Target, Arabidopsis thaliana S-protein homolog 6 (residues unprefixed): LQHDGKVFPMKGPLTRVVIYNDNDYLLGVHCKSRDDDHGFHILQKGGLYGWMFYVNFMNSTLYFCGFSQEQVKKGVFDIYKAVRDSSRCRNCTWEAKEDGIYGYGEIPKKNPLFYKWLM

Starting antibody Fv (heavy chain H:, light chain L:, each numbered sequentially): VH: QVQLVQSGAEVKKPGASVKVSCKASGYTFTYYTMNWMRQAPGQGLEWMGWIYIDINKATYADKFQGRVTFTLDTSISTAYMELSRLRSDDTAVYYCARLYDFYTLDEDEEDIWGQGTLVTVSS VL: DVVMTQSPLSLPVTLGQPASISCRSSQSLLDGDGYNLLHWYLQKPGQSPQLLIYLASNRASGVPDRFSGSGSGTDFTLKISRVEAEDVGVYYCMQSLFFPYTFGQGTKLEIK

Computed backbone of the complex, before any changes:
Amino acid sequence: LQHDGKVFPMKGPLTRVVIYNDNDYLLGVHCKSRDDDHGFHILQKGGLYGWMFYVNFMNSTLYFCGFSQEQVKKGVFDIYKAVRDSSRCRNCTWEAKEDGIYGYGEIPKKNPLFYKWLM
Amino acid sequence: QVQLVQSGAEVKKPGASVKVSCKASGYTFTYYTMNWMRQAPGQGLEWMGWIYIDINKATYADKFQGRVTFTLDTSISTAYMELSRLRSDDTAVYYCARLYDFYTLDEDEEDIWGQGTLVTVSS
Amino acid sequence: DVVMTQSPLSLPVTLGQPASISCRSSQSLLDGDGYNLLHWYLQKPGQSPQLLIYLASNRASGVPDRFSGSGSGTDFTLKISRVEAEDVGVYYCMQSLFFPYTFGQGTKLEIK
Repeated sequence: LQHDGKVFPMKGPLTRVVIYNDNDYLLGVHCKSRDDDHGFHILQKGGLYGWMFYVNFMNSTLYFCGFSQEQVKKGVFDIYKAVRDSSRCRNCTWEAKEDGIYGYGEIPKKNPLFYKWLM
Repeated sequence: QVQLVQSGAEVKKPGASVKVSCKASGYTFTYYTMNWMRQAPGQGLEWMGWIYIDINKATYADKFQGRVTFTLDTSISTAYMELSRLRSDDTAVYYCARLYDFYTLDEDEEDIWGQGTLVTVSS
Repeated sequence: DVVMTQSPLSLPVTLGQPASISCRSSQSLLDGDGYNLLHWYLQKPGQSPQLLIYLASNRASGVPDRFSGSGSGTDFTLKISRVEAEDVGVYYCMQSLFFPYTFGQGTKLEIK
């Protein structure tokens, strides 16, 4: 039984997305794609939330995630977007830090800060 | 074959440190966490913490905070656990494991445990 | 820390008879997706623990269908429909929702 409930598309590369909370507060995370809602998760400092999926050959896969601290919204961001991310990571790690969200992968960017919090 | 192979048994005196290695094979080491547990003789299992390998970030159970350090050598797919200021009640079998959790929910992936490393602390 | 309480701690069973092990947690183990992050392990004599049941009710690969898990929230049960000689060992429940991850005390299953 797949955690994210997603039916894997045909023969694309398997991709893993992980969100890691490196903040001293509880981080609310709610991720969705067009067809799937992953539900709300609360991450302790050092906690992880992740899922796996196959990227389709149309390069159209998109997951966006809302982030919150104690019901206060901190932003909604594209955490996996195939046109941006399929060429940089198969294991796509996102680290939530005090100033924003850092993205890592097998082909890293010089500046890993992808998003600043909306606060 | 997916496996975790640990270093051999150690005998230590109180106050010393021990470093246990855990070499992974058969899977992509950096995609996962590595967990460390221990089991005192005749007793149950105790989680010591984990390290998320991709970003080299460790989380330690409060009981061990300040005495335990998890490190990595990704070039040889190996994780290490170092426990300092050893006491006699640290005598235990220490395990590394890639534990199931929801971010690795592929049905084909399994829990993988090392064989255990006995660390004996005696004066 | 989340306390995991198993009962019984010692379970002598006649071959071929059913066995049941209870695990209670001090906090609900339901996550935001509605999964229970409660798992069952068997540690056979002289071996490392092995996963039997994940997410309360799913059998791990290679685990015989005589093993089943049930329960939700704080109360969970592992059942063995017909105990075989190879089932001897110590059974642990473990939660992975809260840090630190915690195990029950263990239930030692023995053949009478």

All structures and outcomes here are computed predictions rather than measurements, and real binding may differ.

## Design 1

Q: What would you expect if H:T104F were applied to the starting binder?

A: Expect stronger binding. The threonine only grazes R16 and M52, whereas phenylalanine rests against V18 and L48, probably burying their hydrophobic surface. This design becomes the template, the best so far, on which further edits are made.

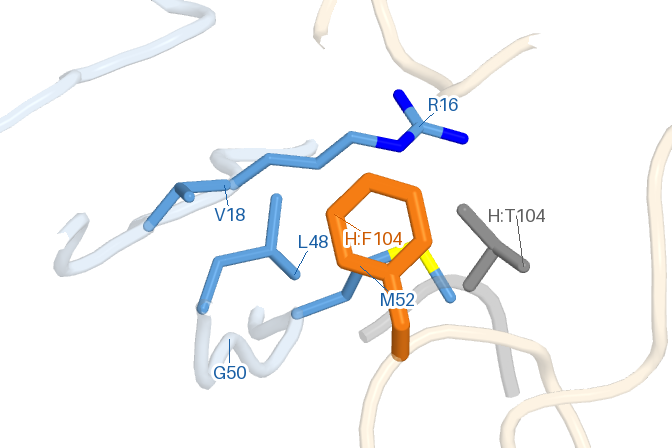
H:T104F near R16, V18, L48 and M52, with the old side chain gray, the new one orange and target residues blue. These views use one predicted model apiece and draw its polar contacts as dashes; the text goes by what most predictions agree on, which may be fewer bonds.

## Design 2

Q: Would H:Y31D strengthen the binder's grip?

A: No, the predicted grip is far weaker. Tyrosine lies against R16 and N91, but with aspartate the binder cannot be placed reliably, so contacts cannot explain the loss. The template stays.

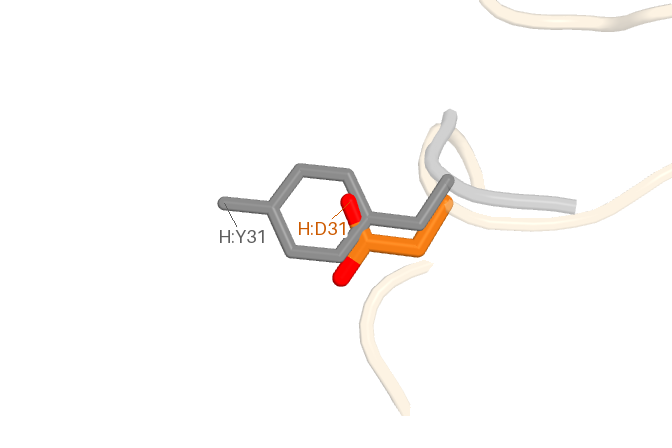
H:Y31D, with the old binder overlaid on the new pose.

## Design 3

Q: What would you expect H:F104V with L:F99H to do to binding, if anything?

A: Weaken it, the prediction says. Valine loses the ring's contacts with V18 and L48, although H:F102 moves onto them. Histidine keeps Q44 and G46 but loses G47. Both edits reduce hydrophobic surface, so either could be responsible. Neither is kept.

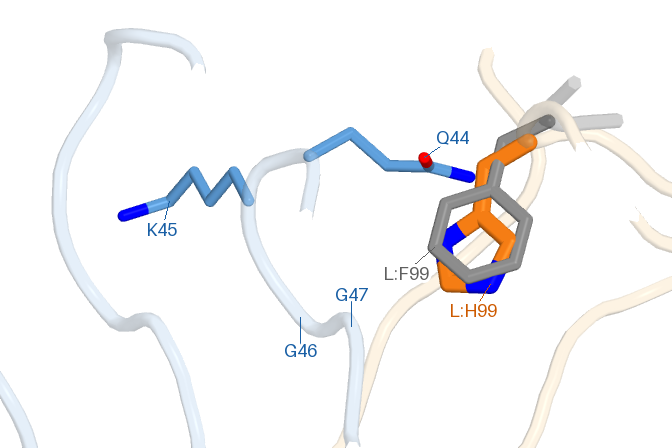
L:F99H near Q44, G46 and G47.

## Design 4

Q: What would you expect if H:D54P and H:Y103I were applied together?

A: Expect stronger binding. Proline gives up aspartate's hydrogen bond to T93 and only brushes N91 and T93. Isoleucine covers L48, Y49 and G50, where tyrosine meets only Y49, though H:F104 loses L48. The broader packing may outweigh the lost bond, but neither edit can be credited alone. Both enter the template.

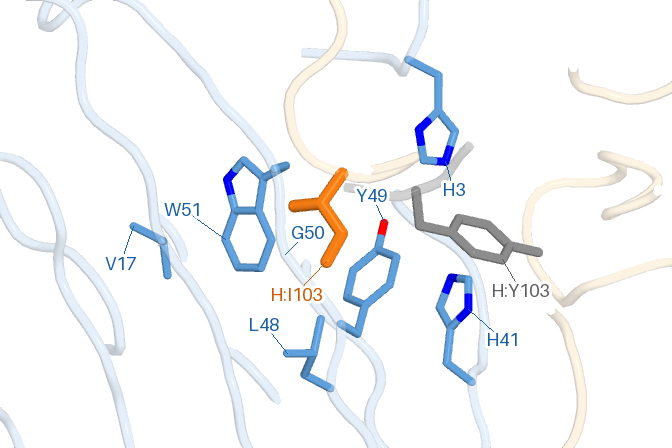
H:Y103I near L48, Y49 and G50.

## Design 5

Q: Would L:F99T tighten the binder's hold?

A: No, predicted binding is far weaker. Phenylalanine lies along Q44, G46 and G47, while threonine leaves the binder's placement uncertain. A short, branched side chain may fit this stretch poorly. The template stays.

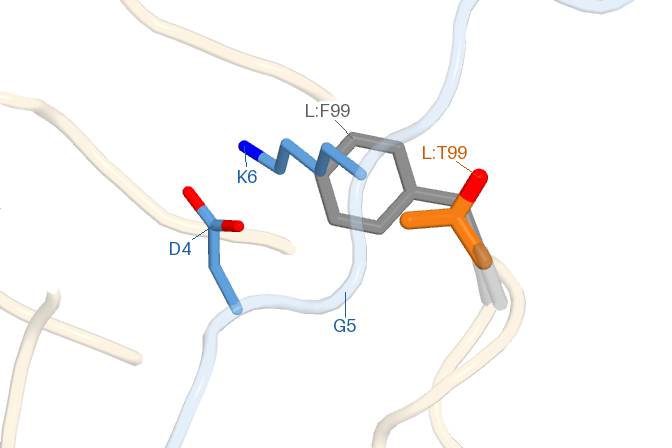
L:F99T near D4, G5 and K6, with the old binder overlaid on the new pose.

## Design 6

Q: What, if anything, would L:F99L do to binding strength?

A: It is predicted to strengthen it. The ring's packing on Q44, G46 and G47 gives way to a hydrogen bond from the leucine backbone to Q44. Elsewhere, the H:Y31 backbone bonds to N91, H:T59 meets G46 and L:D31 meets H41, suggesting that leucine lets both chains settle better. This is the new template.

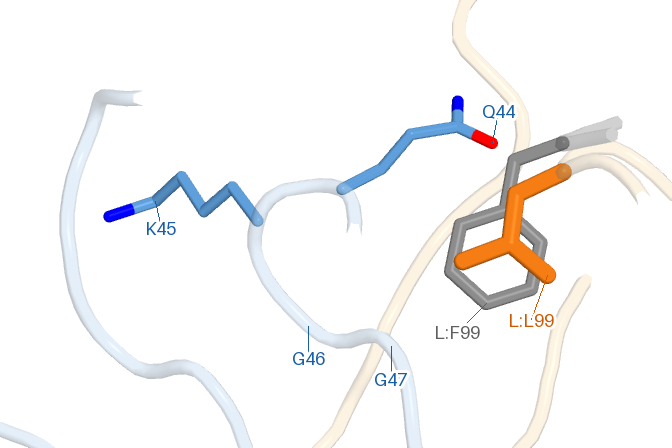
L:F99L near Q44, G46 and G47.

## Design 7

Q: What would you expect from a binder carrying H:Y31S and H:F102L?

A: Expect roughly unchanged binding. Serine loses tyrosine's hydrogen bond to E106, but its backbone bonds to both N91 and R16. Leucine gives up the ring's contact with Y49. R16 also gains bonds to the H:I103 and H:F104 backbone while losing its salt bridge to H:E109, so the changes may cancel. Neither edit is kept.

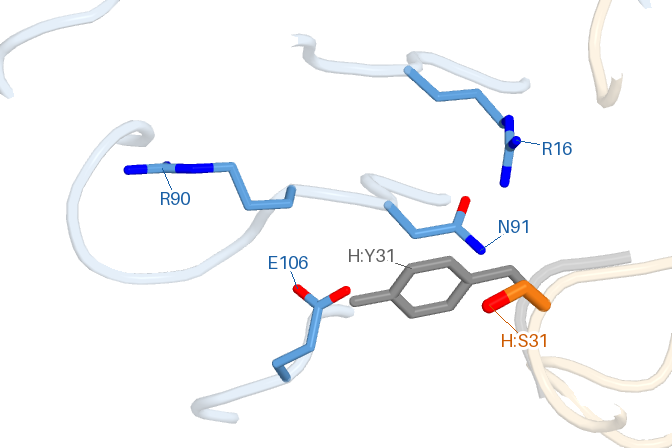
H:Y31S near R16, N91 and E106.

## Design 8

Q: Would H:I55Y strengthen the grip?

A: No, it greatly weakens the modelled grip. Isoleucine nestles among Y20, T93, E95 and Y104. Tyrosine adds a hydrogen bond to the G105 backbone but loses Y20 and E95, and H:Y52 leaves L48. The ring is probably too bulky here. The template stays.

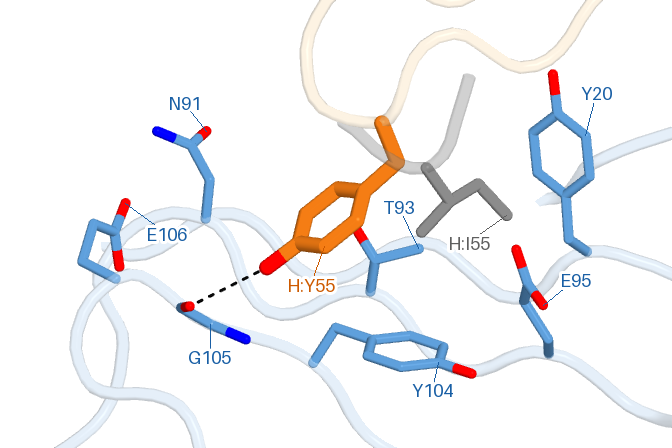
H:I55Y near Y20, T93, E95, Y104 and G105.

## Design 9

Q: What would you expect H:Y52I to do to binding?

A: Weaken it greatly, by prediction. Tyrosine spans V18, Y20, L48 and T93 and hydrogen-bonds to T93. Isoleucine reaches only Y20 and L48. This site appears to suit a broad ring with a polar tip, and the template keeps its tyrosine.

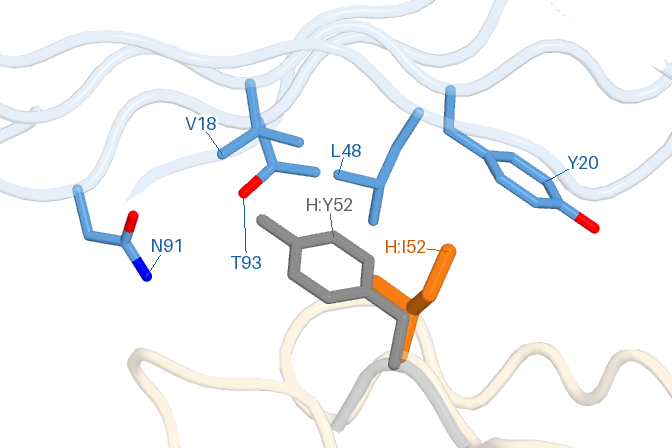
H:Y52I near V18, Y20, L48 and T93.

## Design 10

Q: What would you expect if H:F102Y and L:L99Q were applied?

A: Expect about the same binding. Tyrosine trades contact with Y49 for a backbone hydrogen bond to Q2. Glutamine preserves leucine's backbone bond to Q44 and also leans against that residue, which may be why it is tolerated. The template stays.

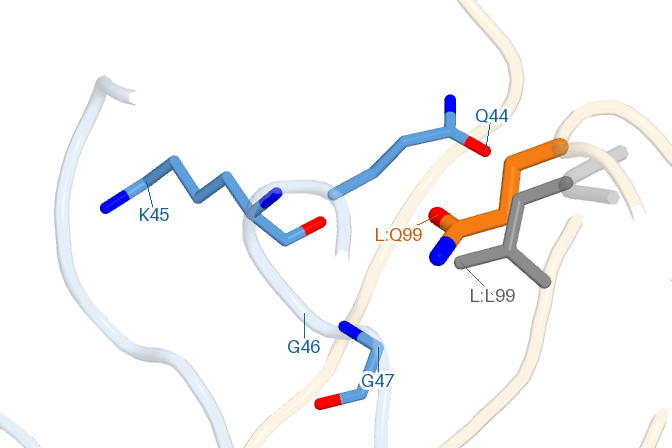
L:L99Q near Q44, G46 and G47.

## Design 11

Q: Would H:Y31Q improve the binder's hold?

A: No, the predicted hold weakens. Glutamine still touches N91 but hydrogen-bonds to R16 instead of E106. Meanwhile H:Y52 loses Y20 and H:I55 loses E95, so the cost may lie in disturbed packing nearby. The edit is dropped.

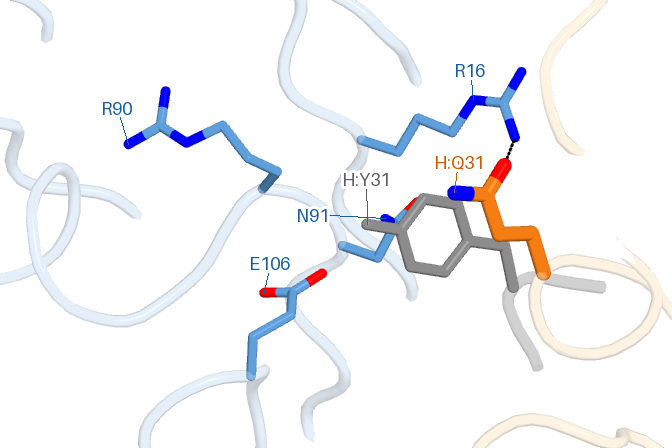
H:Y31Q near R16, N91 and E106.

## Design 12

Q: What, if anything, would L:G32T with L:L99Y do to binding?

A: Expect a large weakening. Threonine hydrogen-bonds to the F40 backbone, which glycine hardly reaches. Tyrosine lies on Q44 and G46 and bonds to the G46 backbone, but leucine's bond to Q44 disappears, as does that of H:T59 to G46. Added bulk at either position may unseat the binder. Neither edit is kept.

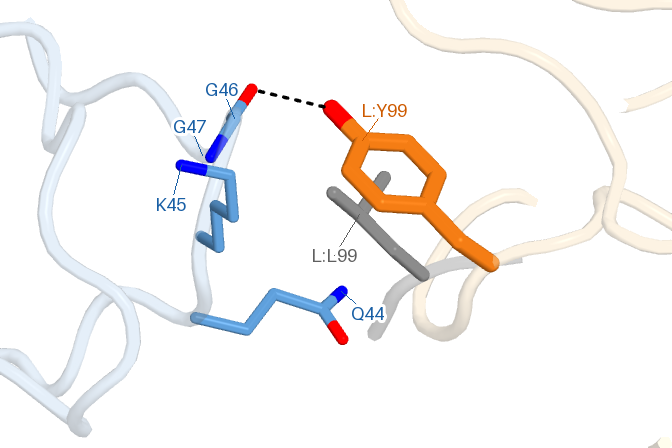
L:L99Y near Q44, G46 and G47.

## Design 13

Q: What would you expect if H:F102K were applied?

A: Expect slightly stronger binding. Phenylalanine rests on Y49, while lysine only skims Y49 and M52, so the benefit is probably indirect. The H:I103 and H:F104 backbone gains hydrogen bonds to R16, and H:F104 regains L48, although H:E109 loses its salt bridge to R16. This becomes the template.

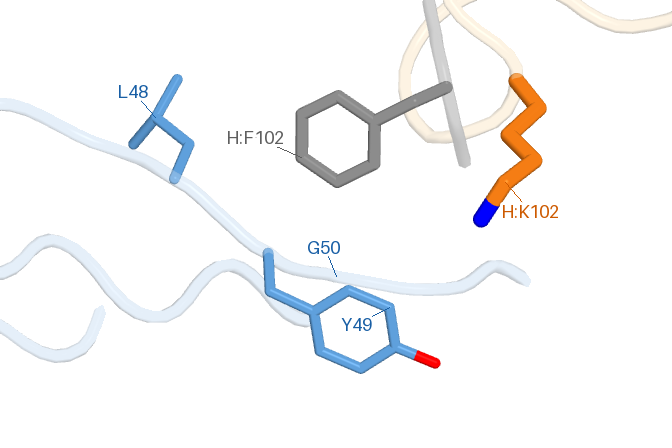
H:F102K near L48, Y49 and G50.

## Design 14

Q: Would H:K102L with H:F104E strengthen the grip?

A: No, the computed grip is weaker. Leucine replaces lysine's faint contacts with a backbone hydrogen bond to target residue L1. Glutamate forms a salt bridge with R16 and touches M52, but abandons V18 and L48. The charge pair may not repay the lost hydrophobic packing, though either edit could contribute. The template stays.

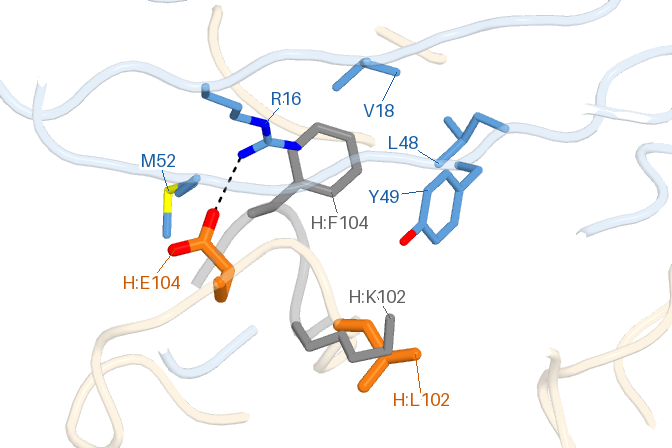
H:F104E and H:K102L near R16, V18, L48 and M52.

## Design 15

Q: What would you expect H:D106S with L:G32S to do to binding, if anything?

A: Essentially nothing, the prediction says. Both original residues make only glancing contact. H:S106 settles against M52, while L:S32 meets G39 and H41 and hydrogen-bonds to the F40 backbone. Losing the H:Y31 bond to N91 and the H:I103 contact with Y49 may offset these gains. Neither edit is kept.

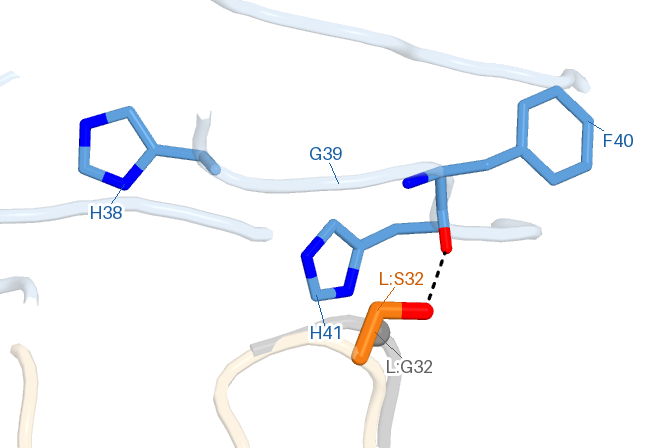
L:G32S near G39, F40 and H41.

## Design 16

Q: What would you expect from a binder carrying H:Y31A?

A: Expect roughly unchanged binding. Alanine loses tyrosine's contacts with N91 and E106, but its backbone hydrogen-bonds to R16, and H:I103 gains L48. The ring therefore seems dispensable. The template stays.

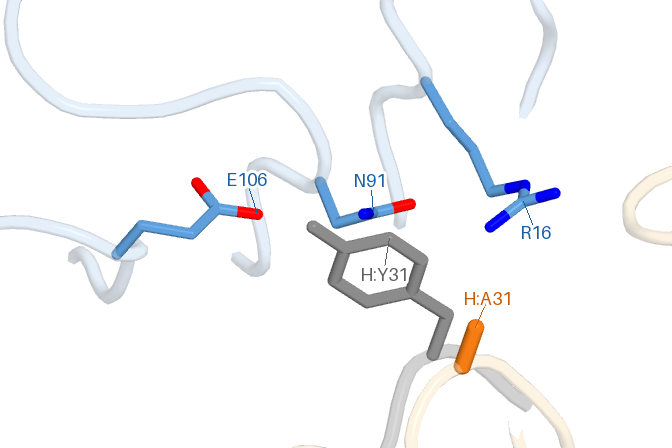
H:Y31A near R16, N91 and E106.

## What the predictions favor

Design 13 is the best overall and is predicted to bind far more strongly than the start. It carries H:D54P, H:F102K, H:Y103I, H:T104F and L:F99L.

Its sequence: VH: QVQLVQSGAEVKKPGASVKVSCKASGYTFTYYTMNWMRQAPGQGLEWMGWIYIPINKATYADKFQGRVTFTLDTSISTAYMELSRLRSDDTAVYYCARLYDKIFLDEDEEDIWGQGTLVTVSS VL: DVVMTQSPLSLPVTLGQPASISCRSSQSLLDGDGYNLLHWYLQKPGQSPQLLIYLASNRASGVPDRFSGSGSGTDFTLKISRVEAEDVGVYYCMQSLFLPYTFGQGTKLEIK

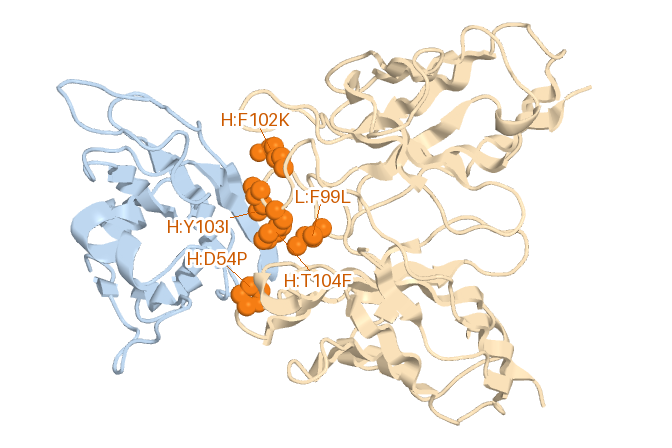
The whole complex, with the target pale blue, the binder pale orange and side chains that differ from the start as orange spheres.

The predictions favor hydrophobic cover over the target's strands: tyrosine at H:52 across V18, Y20, L48 and T93, compact isoleucine at H:55, and phenylalanine at H:104 on V18 and L48. Isoleucine at H:103 is favored together with proline at H:54. Polar contacts surround this core, including salt bridges from H:K57 to D22 and E95 and backbone bonds from H:103 and H:104 to R16.

At L:99, leucine is favored and glutamine appears tolerated, both with a backbone bond to Q44. H:102 needs little direct contact, with lysine slightly preferred. H:31 accepts tyrosine, alanine and apparently serine.

The predictions argue against aspartate or glutamine at H:31, isoleucine at H:52, tyrosine at H:55 and threonine at L:99. Valine or glutamate at H:104 and histidine or tyrosine at L:99 also look unfavorable, though each appears only alongside another edit. Above all, they favor preserving the core's packing, even when an edit offers a new hydrogen bond or salt bridge.